Mutations in a minibinder against an intracellular protease/amidase

A cysteine, flanked by an isoleucine and a glycine, lies in a loop at the binding site of the target, an intracellular protease/amidase from the Terrabacteria group. All structures and outcomes described here were computed by modelling the complex, and none was measured.

Target sequence: MKHRRYCFLPGADNWKDPMNGPIIEKAKQLLNAGGNVAAICGATLALGDAGLLDDRQHTSNSLEYLNLFSPSYKGAARYKNEKIVTDGNLITTGSAGAIELAREVIALLGLFAEETLEAWYNYFTSGDPKYFYAMMETLQDSNS

Starting binder sequence: HLSPNEMTRRGFRALVRLLSPGREVRVTELPNGEIRYEFDVRKYTVTYTVMPNDVFYLEIEER

Predicted complex (target, then binder):
Amino acid sequence: MKHRRYCFLPGADNWKDPMNGPIIEKAKQLLNAGGNVAAICGATLALGDAGLLDDRQHTSNSLEYLNLFSPSYKGAARYKNEKIVTDGNLITTGSAGAIELAREVIALLGLFAEETLEAWYNYFTSGDPKYFYAMMETLQDSNS
Amino acid sequence: HLSPNEMTRRGFRALVRLLSPGREVRVTELPNGEIRYEFDVRKYTVTYTVMPNDVFYLEIEER
Repeated sequence: MKHRRYCFLPGADNWKDPMNGPIIEKAKQLLNAGGNVAAICGATLALGDAGLLDDRQHTSNSLEYLNLFSPSYKGAARYKNEKIVTDGNLITTGSAGAIELAREVIALLGLFAEETLEAWYNYFTSGDPKYFYAMMETLQDSNS
Repeated sequence: HLSPNEMTRRGFRALVRLLSPGREVRVTELPNGEIRYEFDVRKYTVTYTVMPNDVFYLEIEER
């Protein structure tokens, strides 16, 4: 009931740097305690090397990406070729799912009304500035 | 040039910058060179940690 903790690991080229080991250990402990972990792109390589993908459904940029760059990865049987995969308290994405993950964070934090969040999402998926202005209009109206 | 990893980093960095304006940001610099930026958003505490190697990650905890 008190499992409202989240760890979000964005992409980086150097997640396998030993300096990041404590971050991955924190994510492992959080998952085991029923907390939520989300990882994207290069962060999924570090999860793969740590054995955290072996028994959970997951995705990444591709299965080949994990096989080539995550040498301890043994999770191929549970790999799903989808933009975003949720298995219980683990969410994984390739780089193509980044904006969907950001949407989840915004929704979690309750920052936007539903219509504002949809305008934000449309802006970031299309680049059309009319959605940016629509988003700002709904924010000011709801906050006044 | 933008690698897939750099594109996702920029997306998360933009999200954090959307969250921080007008909020009291508590900054902790750790001996190992980590910098933690902590701020409150509604019922949550958000911690944005930047490692010396420029990896960063976000933690969210309900108060």

In the starting model, the 63-residue binder laid its first helix against the target and paired its fourth strand with a target strand. Each round mutated the current lead, meaning the best design so far, and was compared with it.

Round 1. With methionine in place of Leu18 and serine in place of Phe56, the binder plausibly bound better in the model. Leu18 had only grazed the target's Phe112, whereas the longer, flexible methionine settled against the target's Ile106. Ser56 gave up most of the phenylalanine's contact with the target's Pro10. The added hydrophobic contact may have outweighed that loss, but neither mutation was tested alone. Both were carried forward.

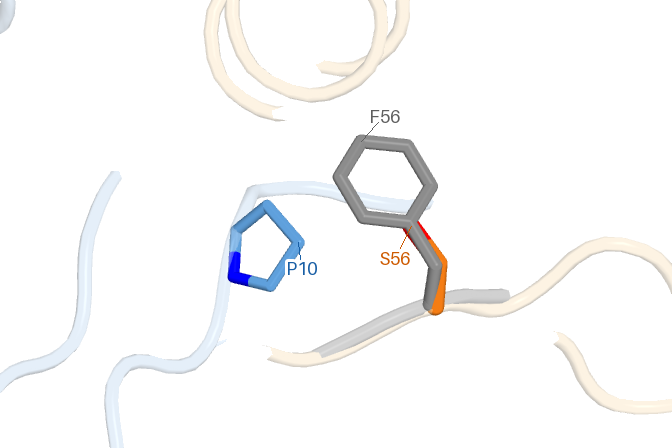
Serine in place of Phe56 near the target's Pro10, with the old side chain gray, the new one orange and target residues blue. Only one of the repeated predictions is pictured each time, with dashes for its possible hydrogen bonds; a bond that most other predictions lack is treated as absent in the text.

Round 2. Aspartate in place of Asn53 and alanine in place of Tyr57 were predicted to make a poorer binder than the current lead. Asp53 kept a hydrogen bond to the target's Asn20 but exchanged the one to Asp17 for a like-charge approach. Tyr57 had rested on the target's Leu9 and Ile23 and hydrogen-bonded to Lys26, a span that alanine was too short to cover. Both mutations were dropped.

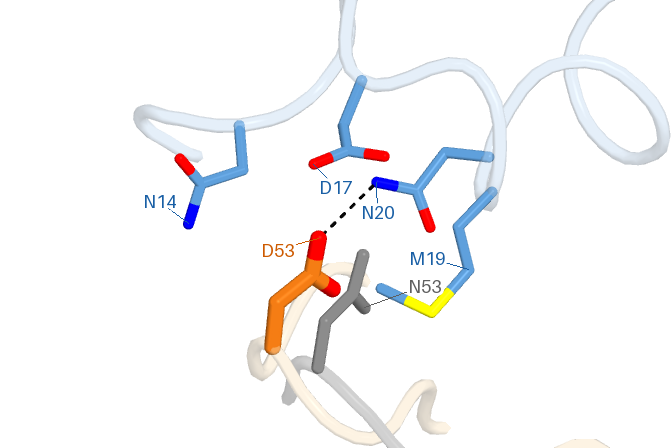
Aspartate in place of Asn53, with the target's Asn14, Asp17, Met19 and Asn20.

Round 3. With glutamine in place of Pro52 and aspartate in place of Glu62, the modelled interaction suffered. Glutamine lost the proline's contact with the target's Met19, as did the binder's neighboring Met51. Asp62 stayed paired with the backbone of the target's Arg4 but lost a backbone hydrogen bond to His3. Either loss could have contributed, and the lead was unchanged.

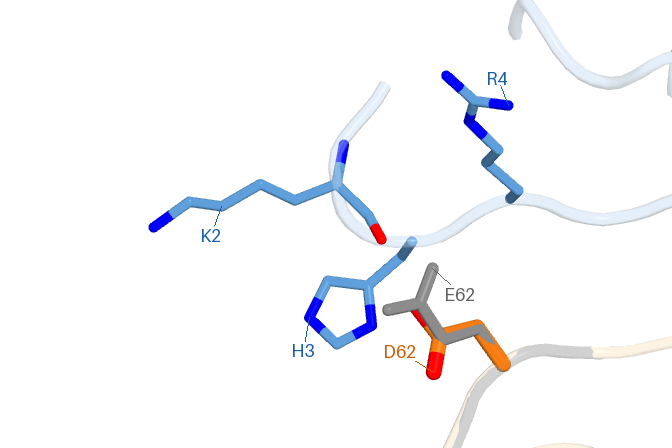
Aspartate in place of Glu62, with the target's Lys2, His3 and Arg4.

Round 4. Threonine in place of Asn5 and glutamate in place of Leu15 were predicted to strongly disfavor complex formation. Asn5 had lain against the target's Cys41, hydrogen-bonding to Asp13 and the backbone of Ala12 and Gly42; the shorter threonine made none of these bonds. Glu15 lost the leucine's contact with the target's Val105, a nonpolar surface ill suited to a carboxylate. Two points of attachment on the binder's helix went together, and neither mutation was kept.

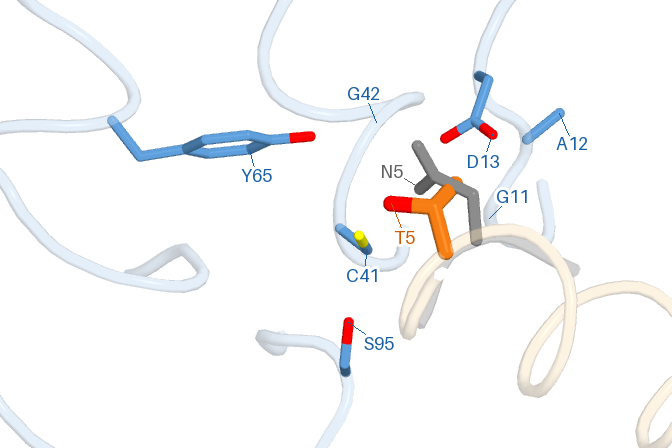
Threonine in place of Asn5, with the target's Gly11, Ala12, Asp13, Cys41 and Gly42.

Round 5. The likely effect of isoleucine in place of Leu19 and aspartate in place of Asn53 was that binding became neither stronger nor weaker. Ile19 still met the target's Leu111 but no longer reached Leu109. Asp53 hydrogen-bonded to the target's Asn14 and Asn20, perhaps compensating for its proximity to Asp17. The current lead was retained.

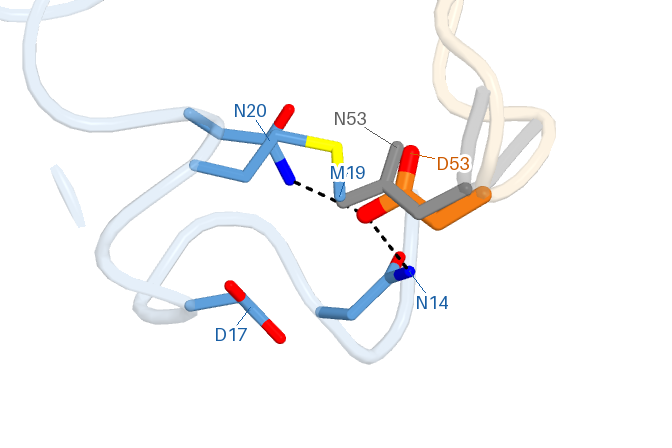
Aspartate in place of Asn53, with the target's Asn14, Asp17, Met19 and Asn20.

Round 6. With serine in place of Leu15 and valine in place of Leu19, the binder was predicted to bind far worse. Ser15 lost contact with the target's Val105, and Val19 left Leu109 and only brushed Leu111. The binder's Thr8 also lost its hydrogen bond to the target's Gly11 backbone, so shortening both side chains may have loosened the whole helix. The variant was discarded.

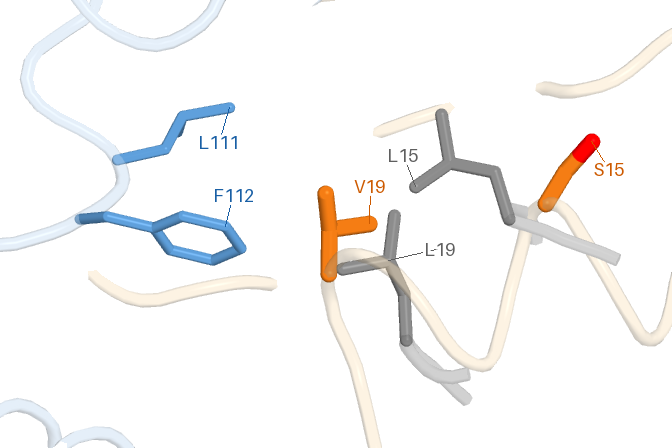
Valine in place of Leu19 and serine in place of Leu15, with the old binder laid onto the new pose near the target's Leu111 and Phe112.

Round 7. Against the current lead, aspartate in place of Asn5 and isoleucine in place of Met18 gave a poorer predicted binder. Asp5 kept the hydrogen bond to the target's Gly42 but lost those to Ala12 and Asp13. Unlike an amide, a carboxylate cannot donate such bonds, and it put negative charge beside Asp13. Ile18 failed to reach the target's Ile106. Neither mutation was adopted.

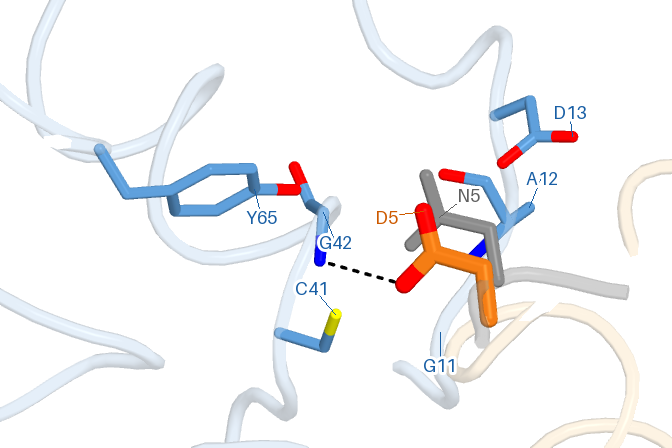
Aspartate in place of Asn5, with the target's Ala12, Asp13, Cys41 and Gly42.

Round 8. With tryptophan in place of Tyr44, the modelled interaction benefited. The tyrosine had lain against the target's Leu108 and Leu109. The larger indole kept both contacts, extended to the target's Arg4 and Tyr6, and hydrogen-bonded to the Leu108 backbone. The binder's Glu62 also gained a salt bridge to the target's Arg4. A broad ring that bridged the target's strand and helix apparently suited this spot, and the variant became the current lead.

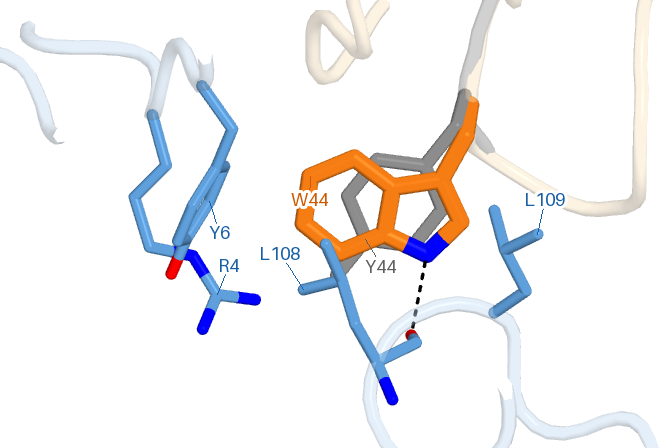
Tryptophan in place of Tyr44, with the target's Arg4, Tyr6, Leu108 and Leu109.

Round 9. Aspartate in place of Asn53, on its own, likely left complex formation about unaffected in the model. It again lost the hydrogen bond to the target's Asp17, while bonding to Asn14 and Asn20 and staying against Met19. This tolerance suggested that removing Tyr57 had been the main cost in round 2. The lead kept Asn53.

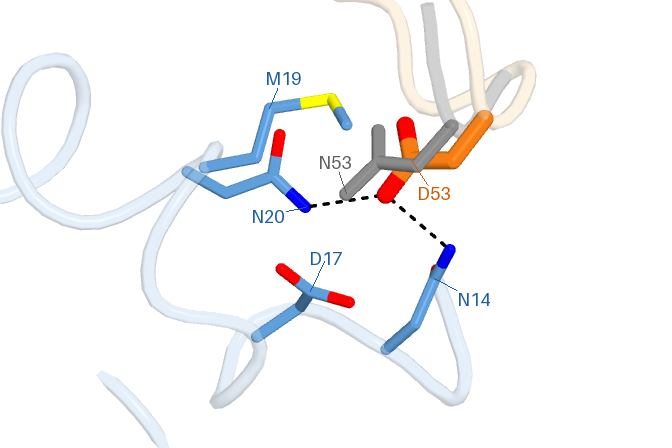
Aspartate in place of Asn53, with the target's Asn14, Asp17, Met19 and Asn20.

Round 10. The likely effect of threonine in place of Ile60 and tryptophan in place of Glu61 was much weaker predicted binding. Thr60 preserved the backbone pairing with the target's Tyr6 but lost the isoleucine's contacts with Phe8 and Leu108. Trp61 lay against the target's Lys2, giving up the glutamate's hydrogen bond to His3 and contact with Arg5. Strand pairing seemed insufficient without suitable side chains, and both mutations were dropped.

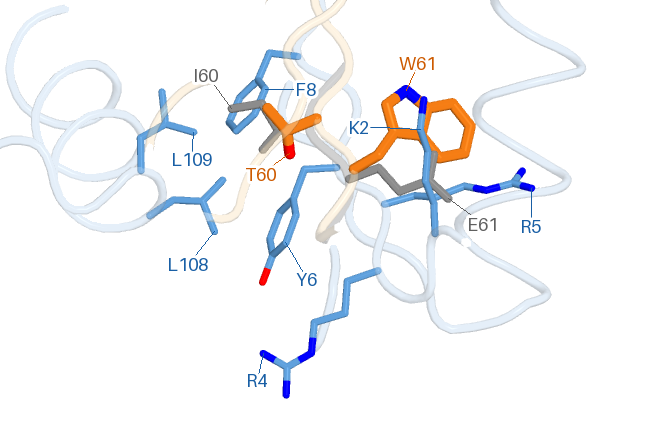
Threonine in place of Ile60 and tryptophan in place of Glu61, with the target's Lys2, Arg5, Tyr6, Phe8 and Leu108.

Round 11. With aspartate in place of Pro52, the binder was computed to bind far worse. Contact with the target's Met19 became marginal, and the binder's Asn53 lost its hydrogen bond to the target's Asp17. Like glutamine earlier, aspartate offered neither proline's nonpolar ring nor its backbone rigidity, so the loop may have been less well seated. Pro52 was retained.

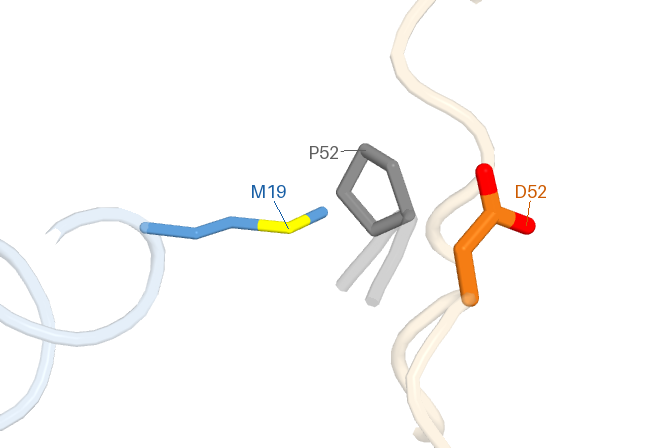
Aspartate in place of Pro52, with the target's Met19.

Round 12. Tyrosine in place of Ser3 was predicted to leave the binder poorer than the current lead. Serine had only skimmed the target's Asp13, and tyrosine found no stable partner. So small a change in contacts did not explain the result. The lead was unchanged.

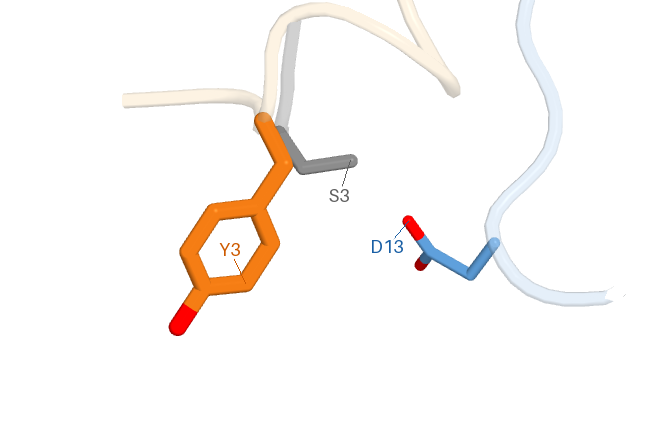
Tyrosine in place of Ser3, with the target's Asp13.

Round 13. With phenylalanine in place of Leu58, the predicted interaction suffered. The ring kept the leucine's contact with the target's Phe8 and additionally touched Val105, while the backbone pairing remained. The contacts gave no clear reason for the decline, although leucine's shape may have fitted better. Leu58 stayed.

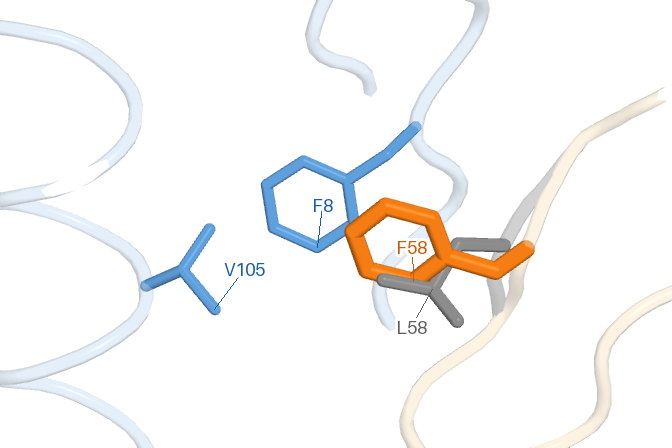
Phenylalanine in place of Leu58, with the target's Phe8 and Val105.

Round 14. Histidine in place of Asn5 and methionine in place of Leu58 were predicted to strongly disfavor complex formation. His5 kept hydrogen bonds to the target's Ala12 and Asp13 and added one to Tyr65, but lost the one to Gly42. Met58 remained paired with the backbone of the target's Phe8 but no longer packed against that residue. The two costs could not be separated, and neither mutation was kept.

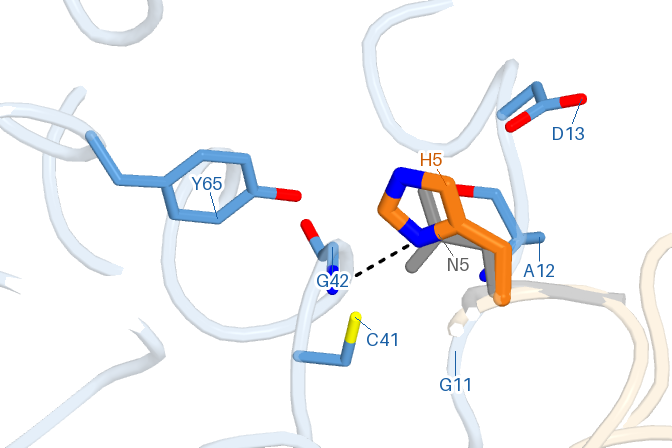
Histidine in place of Asn5, with the target's Ala12, Asp13, Gly42 and Tyr65.

Round 15. The likely effect of serine in place of Thr8 and glutamate in place of Lys43 was weaker modelled binding. Serine retained the hydrogen bond to the target's Gly11 backbone but, lacking threonine's methyl group, lost contact with Ile40. Glu43 removed a like-charge approach to the target's Arg4 without forming a salt bridge. The lost packing may have mattered more than the charge relief, and the current lead stood.

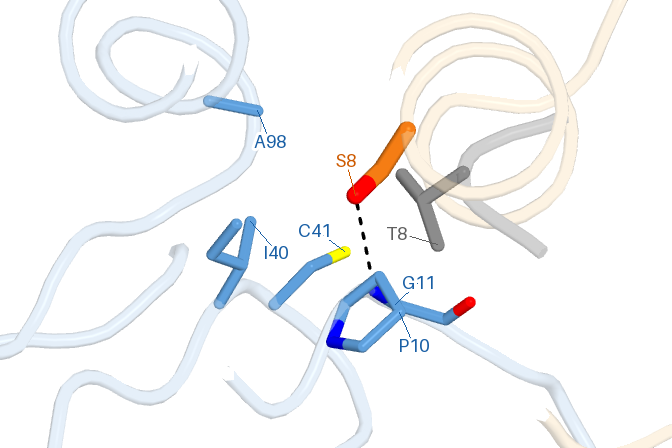
Serine in place of Thr8, with the target's Pro10, Gly11, Ile40, Cys41 and Ala98.

Round 16. With aspartate in place of Ser3 and lysine in place of Glu59, the binder plausibly bound worse in the model. Asp3 brought negative charge near the target's Asp13. Lys59 abolished the salt bridge to the target's Lys26, which also lost its hydrogen bond with the binder's Tyr57. Both charges appeared mismatched to their surroundings, and both were dropped.

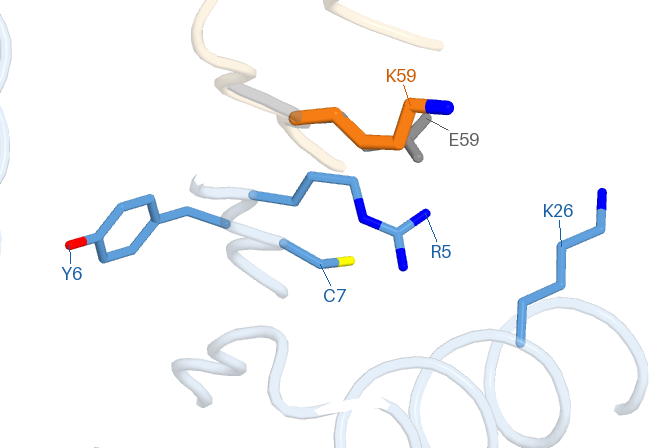
Lysine in place of Glu59, with the target's Arg5, Tyr6, Cys7 and Lys26.

Round 17. Against the current lead, leucine in place of Gly11 and lysine in place of Arg42 were predicted to make a better binder. The binder's glycine had made no lasting contact, whereas leucine nestled against Ala98, Ile99 and Ala102 on the target's helix. Lys42 hydrogen-bonded to the target's Gly110 backbone, as arginine had in some earlier models. The new hydrophobic contact was the likelier cause, though it was not isolated. Both mutations were kept.

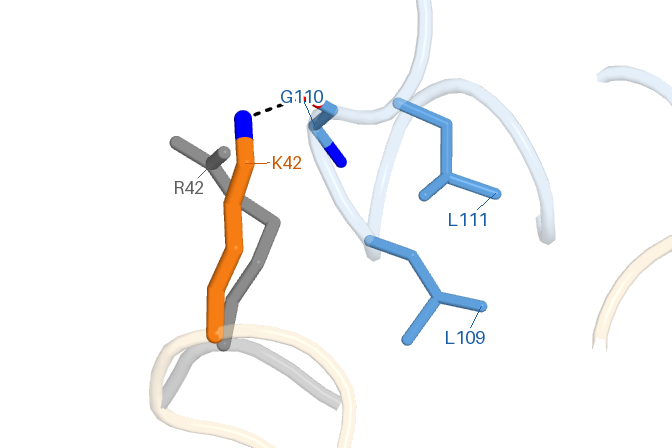
Lysine in place of Arg42, with the target's Leu109, Gly110 and Leu111.

The best design overall came from round 17 and carried Leu11, Met18, Lys42, Trp44 and Ser56. Its interface was modelled with confidence, and it was predicted to bind far better than the starting design.

Final binder sequence: HLSPNEMTRRLFRALVRMLSPGREVRVTELPNGEIRYEFDVKKWTVTYTVMPNDVSYLEIEER

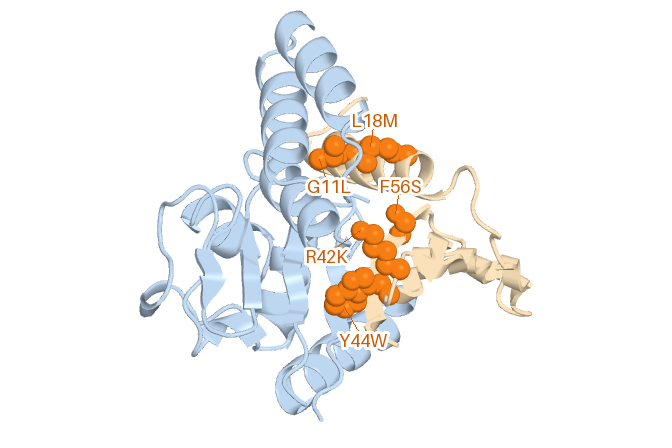
The whole final complex, with the target pale blue, the binder pale orange and side chains that differ from the start as orange spheres.

The predictions favored full-sized nonpolar side chains along the binder's helix: Leu11, Leu15, Met18 and Leu19 covered the target from Ala98 to Leu111, and the unvaried Phe12 met its Phe8 and Pro10. Near the target's Cys41, they favored a small neutral amide at binder position 5, and threonine at position 8 for both a hydrogen bond and packing. Along the paired strand, they favored an aromatic hydrogen-bonding residue at binder position 57, branched aliphatic residues at 58 and 60, and glutamate at 59 opposite the target's Lys26. Many of these preferences were inferred from paired mutations. Single mutations more directly supported the binder's Trp44 across the target's Tyr6 and Leu108, Pro52 against its Met19, and Leu58 over a bulkier ring, while position 53 accepted asparagine or aspartate. The predictions argued against short or polar residues on the hydrophobic face, polar replacements for Pro52, tyrosine at binder position 3, negative charge beside the target's Asp13 and positive charge facing its Lys26.